# Reviewing a minibinder against a MarR family regulator

The binder covers a mostly helical surface of a DNA-binding MarR family transcriptional regulator. Small and nonpolar side chains line much of this patch, which extends into a loop and has charged residues at either end. All structures and outcomes here are computational, so binding is predicted rather than measured.

Target sequence: MAANPPTKAELVERLATSFGLYYGDFTLAAATAGLTPSQAKALSVLRGSPAPMRALATTLACDASNITGIVDRLEKRDLVRREPSATDRRVKNVVLTEYGERTIDTIRARMHTTLNGLDSLDDSERTALFGLLGRVFPEGPDGGTAGGAGRGTGGPEITR

Starting binder, 70 residues: SSEAELRIMIQFALSDLKAGYVYYKNVEDPEEKKEAKEKLKKALDEKDGKYGKYSEELAKTVEDQRKAIQ

Helix 1 of the binder lies across target G20, T27, L28, A31 and T32, while the following loop and helix 2 face target R73 and K76. Every swap is in the binder, and each mutant is built from and compared with the current lead, initially the starting design.

## Helix 1 and its surroundings

L17I+K39L ranks lower than the starting design. Binder position 17 makes no lasting target contact with either side chain, while L39 gains one with target R160, at the chain's end. The contacts do not explain the drop.

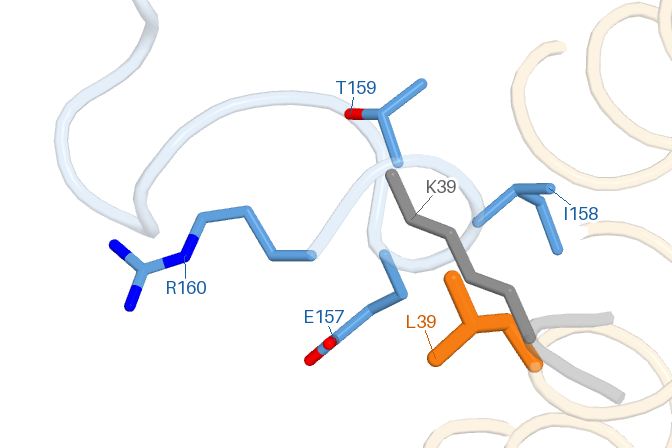
K39L near target E157, I158, T159 and R160, with the old side chain gray, the new one orange and target residues blue. Dashes in these pictures mark polar contacts in a single prediction; only those that persist from model to model count as bonds in the text.

V27R underperforms in silico. In the binder's loop, valine grazes target G34, and arginine only brushes A31 and G34. The binder shifts, gaining contacts with target G20 and Y23 but losing some with L28, A31 and T32, apparently a poor trade.

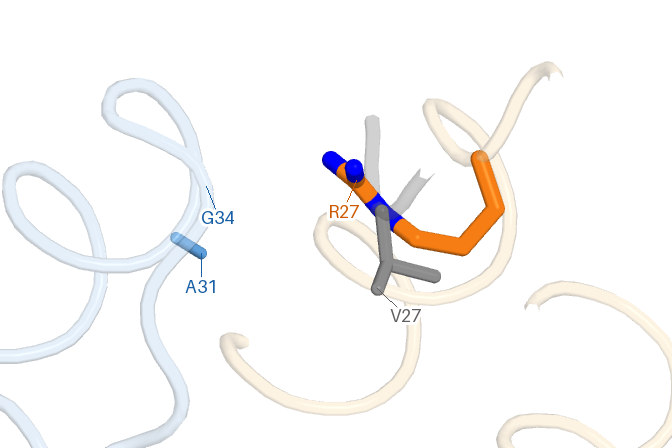
V27R beside target A31 and G34.

A19M+Y23K ranks far lower, and the binder can no longer be placed reliably. Binder A19 had rested against target T27, and binder Y23 against A31, G34, L35 and T36. Methionine may crowd the first site, or lysine may poorly replace the ring at the second.

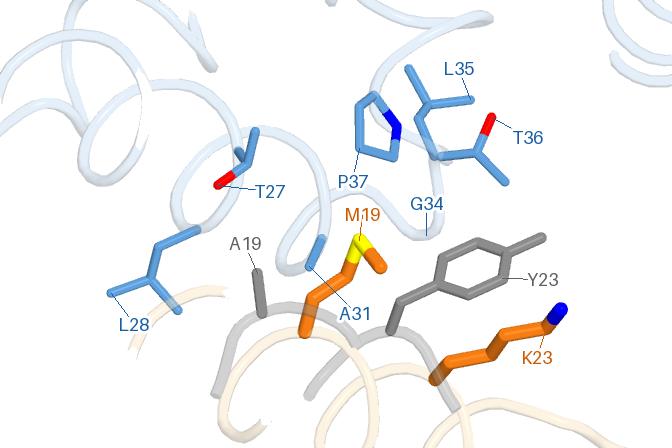
A19M+Y23K with target T27, L28, A31 and G34 through P37.

F12Y outperforms the starting design in silico and becomes the current lead. The ring still lies over target G20, where the absence of a side chain leaves room. Tyrosine adds a hydrogen bond to the backbone of target A16 and a contact with P156, suggesting that its hydroxyl earns the gain.

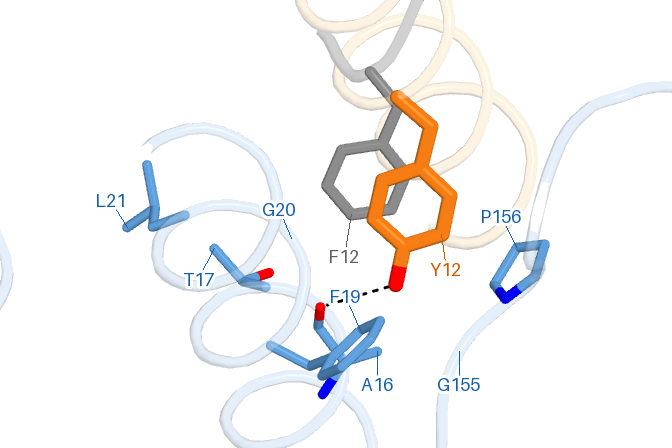
F12Y among target A16, T17, F19, G20, L21 and P156.

Q11M+K53P ranks below the current lead. Methionine trades glutamine's hydrogen bond to the target T17 backbone for packing against T17, G20 and L21. Binder position 53 stays off the interface, but proline could disrupt helix 2, so the loss cannot be assigned to methionine.

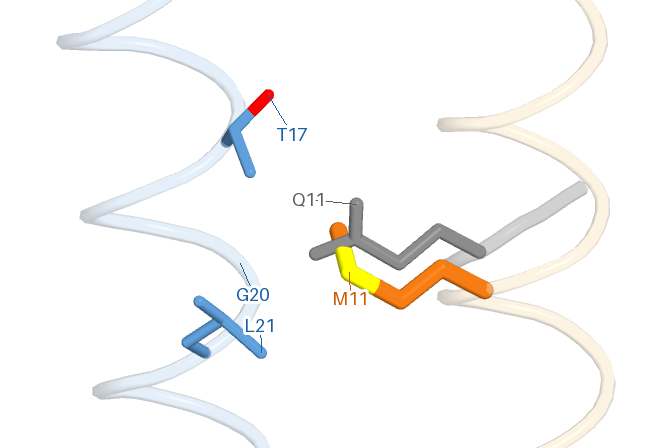
Q11M beside target T17, G20 and L21.

## The target loop and the ends of the binder

With Y23F+E46R, the design ranks lower. Phenylalanine keeps tyrosine's contacts with target A31, G34, L35 and T36, and binder position 46 has no stable partner on the target before or after. The cost could lie in the missing hydroxyl or the charge reversal.

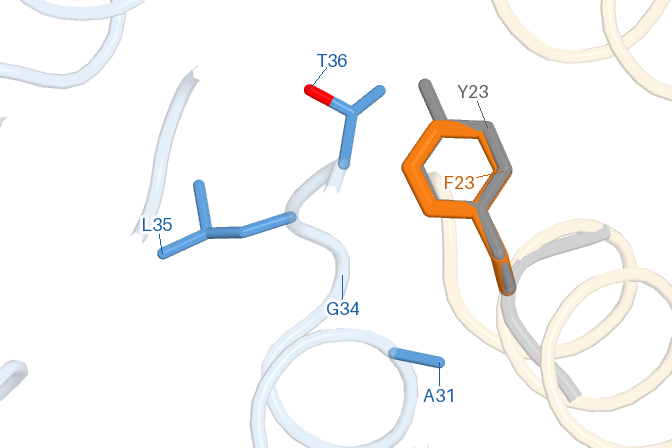
Y23F against target A31, G34, L35 and T36.

Y23D+Y51V underperforms badly in silico, leaving no dependable placement. Aspartate is short and charged, a doubtful substitute for the ring that covered target A31 and the adjoining loop. Binder Y51 had no regular target contact, though shrinking it might weaken the fold.

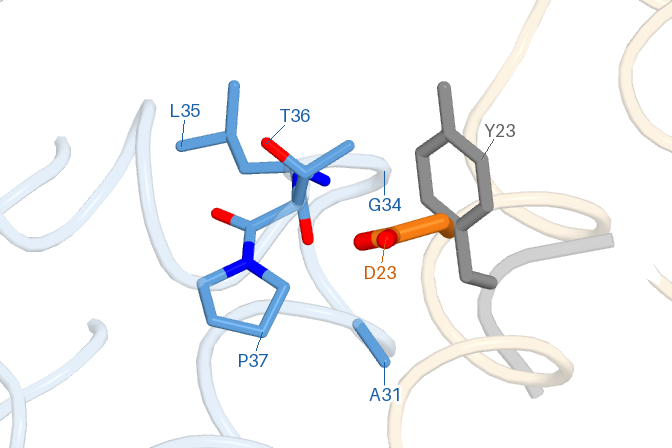
Y23D, laid onto the earlier design's pose, near target A31 and G34 through P37.

S1Y+Y51L also ranks far lower. The binder's first residue loses its faint contact with target E13, as binder A4 loses its packing there. Position 51 remains off the interface, but this second large drop on replacing Y51 hints at a structural role.

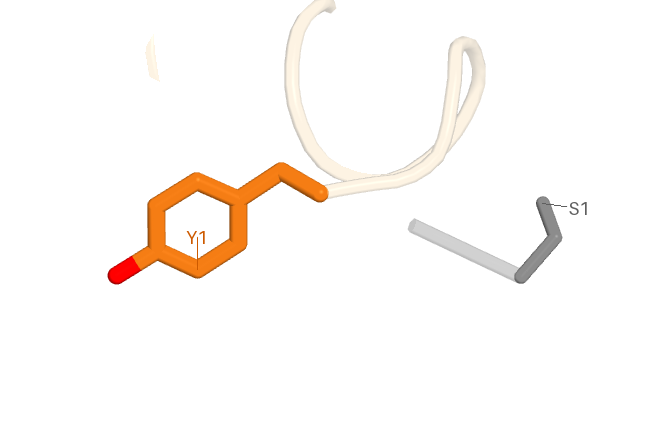
S1Y, with the old binder laid onto the new pose and no target residue close enough to draw.

Y12F+E46D puts the design far below the current lead. Phenylalanine keeps target G20 but gives up the A16 hydrogen bond and the P156 contact, and binder A4 leaves target E13. This fits the earlier preference for tyrosine, although D46, away from the target, may add to the loss.

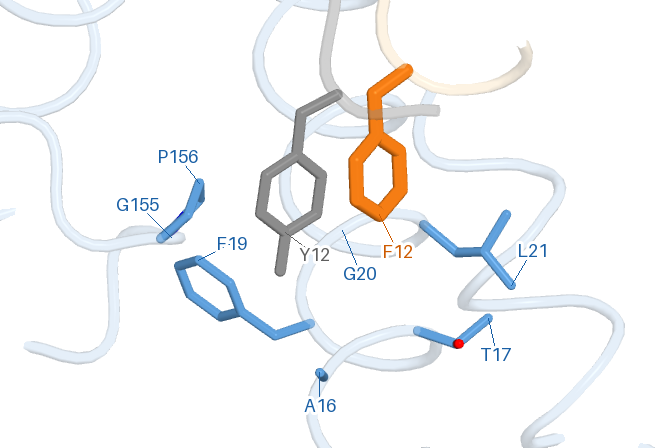
Y12F among target A16, T17, F19, G20, L21 and P156.

## The basic patch and nearby positions

E32R+E46L ranks much lower, with no trustworthy binding arrangement. Binder E32 had lain against target R73, so arginine would bring like charges together. Repulsion is plausible, but the swap at binder E46, which had no persistent target contact, is not separately tested.

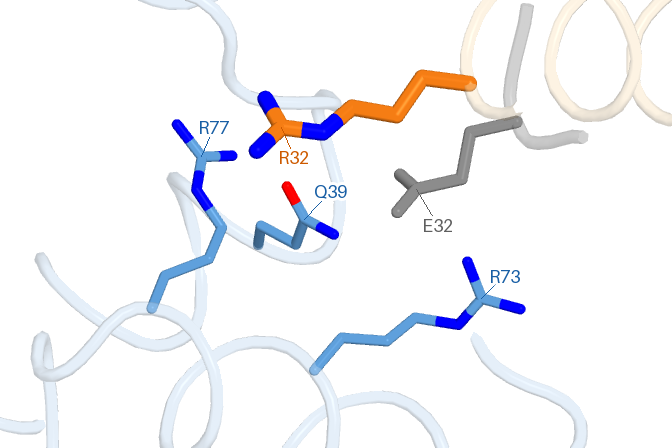
E32R near target Q39, R73 and R77.

V27N+E35V underperforms sharply in silico, and its position on the target is uncertain. Valine cannot make the salt bridge that binder E35 formed with target R73. Asparagine replaces a loop residue that only skimmed target G34, and either change could matter.

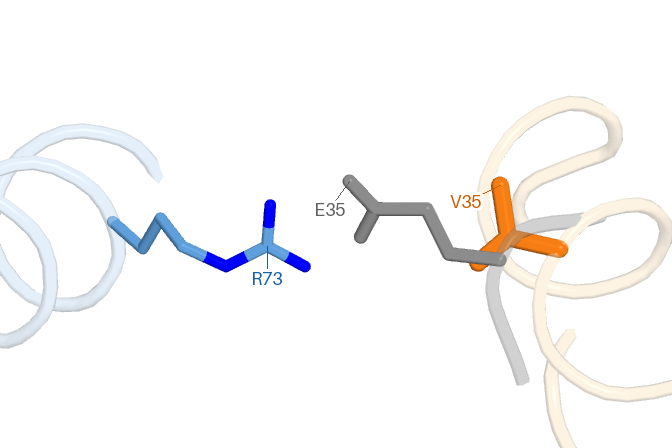
E35V beside target R73.

S15L+D29Y ranks far lower. Binder position 15 moves from light contact with target G24 and T27 to equally light contact with L21 and G24. Tyrosine lies against target K76 and R77 but forfeits aspartate's salt bridge to K76. The binder shifts and its A4 leaves target E13, perhaps because of the added bulk or the lost charge.

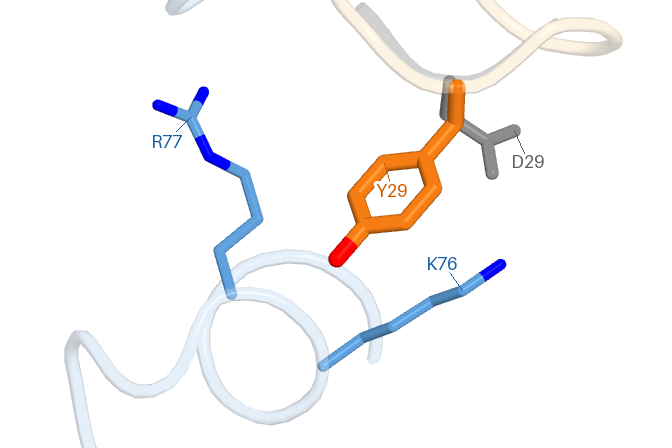
D29Y beside target K76 and R77.

For E32T+E46S, the ranking is again much lower. Threonine loses glutamate's contact with target R73, and the bridge from binder D29 to target K76 disappears too. With position 46 still off the interface, a weakened hold on the basic patch is a likely contributor.

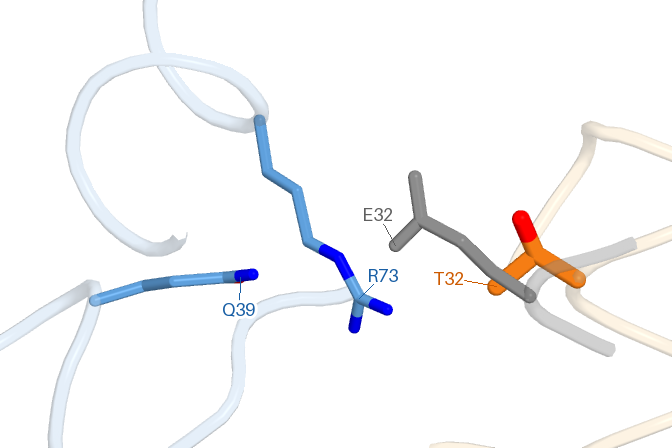
E32T near target Q39 and R73.

V27L+K50A ranks well below the current lead, a large drop with no reliable placement. Binder V27 had only brushed target G34, and K50 had no consistent target contact. Those contacts offer little explanation, though valine may help shape the binder's loop.

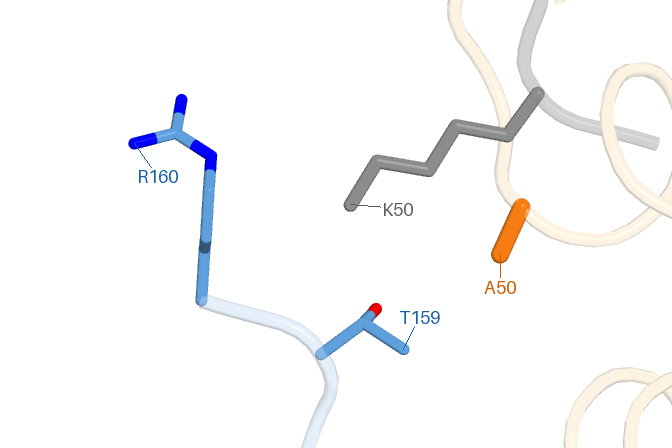
K50A, laid onto the earlier design's pose, near target T159 and R160.

S15A+E32D outperforms the current lead in silico, and both swaps are carried forward. Alanine settles against target Y23, whereas serine had grazed G24 and T27. Aspartate turns the contact with target R73 into a salt bridge. Elsewhere, binder R7 pairs with target E13, binder Q11 reaches target G20, and binder D16 hydrogen-bonds to target Y23, while binder K18 leaves target L28. A closer overall fit seems likely, but neither swap can be credited alone.

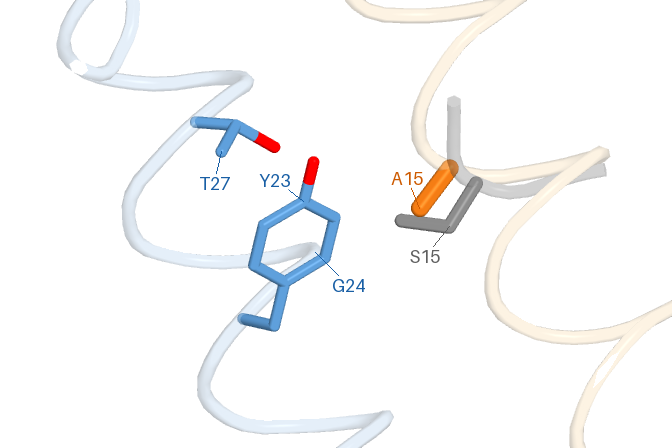
S15A beside target Y23, G24 and T27.

## Along helix 1 and into the binder loop

A4M+N26E ranks about level with the current lead and is not kept. Methionine meets target E13 as alanine did, and glutamate meets target T32 as asparagine did. The unchanged partners suggest some tolerance at both sites.

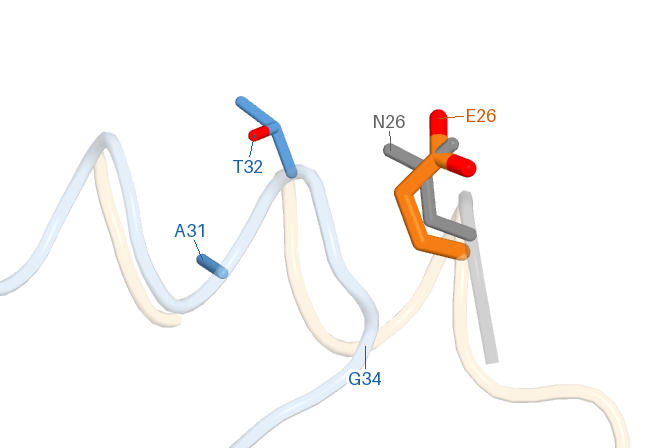
N26E near target A31, T32 and G34.

M9E+Q11M ranks higher and takes over as the current lead. Methionine at 11 again gives up the backbone hydrogen bond, here packing against target T17 and G20. Binder position 9 has no sustained target contact either way. The opposite result with Q11M+K53P may reflect that proline, although E9 and the changed lead could also account for the difference.

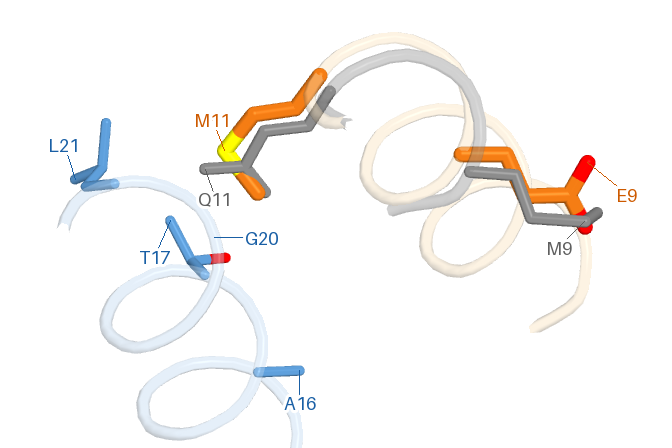
M9E+Q11M with target A16, T17, G20 and L21.

A4K+D29N underperforms in silico. Lysine keeps alanine's contact with target E13 and adds a salt bridge, while neutral asparagine loses the bridge to target K76. The new charge pair apparently does not compensate for the old one.

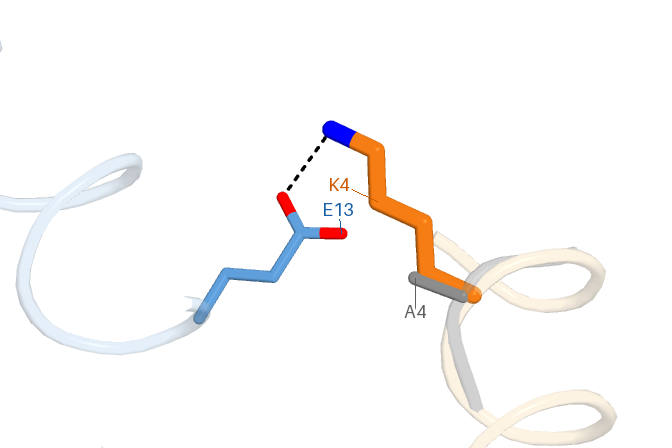
A4K beside target E13, with the old binder laid onto the new pose.

## What this surface asks of a binder

The best design carries M9E+Q11M+F12Y+S15A+E32D. It ranks far higher than the start, and its interface is predicted with confidence.

Final sequence: SSEAELRIEIMYALADLKAGYVYYKNVEDPEDKKEAKEKLKKALDEKDGKYGKYSEELAKTVEDQRKAIQ

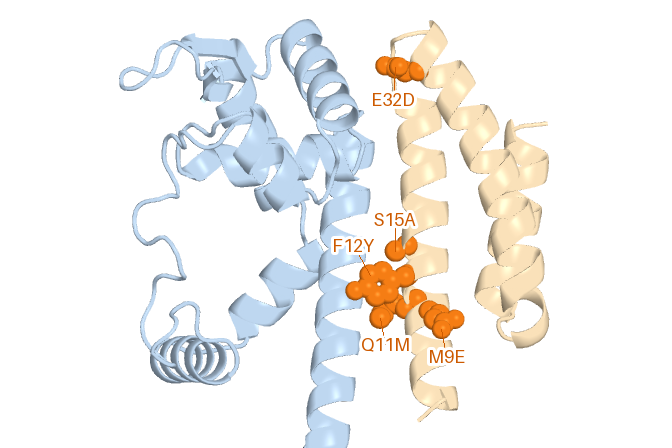
The final complex, with the target pale blue, the binder pale orange and side chains that differ from the start as orange spheres.

The predictions favor close packing along binder helix 1. Tyrosine at 12 has the clearest support, since it was tested alone. In the final model it covers target G20 and Y23, with its hydrogen bond now going to the G20 backbone. Binder I8 and M11 cover target A16, T17 and G20, while binder A15 and D16 meet target Y23. Further along, small A19 fits against target T27, V22 against L28, A31 and T32, and the binder's own Y23 against A31 and the G34–T36 loop.

At the basic patch, the predictions favor acidic side chains: binder D29 for target K76, and binder D32 and E35 for target R73. They disfavor mutants that remove those charges, enlarge positions 15 or 19, put proline in helix 2, or replace binder Y23, V27, E46 or Y51. Most of these cautions come from paired swaps, so the share due to each residue remains uncertain.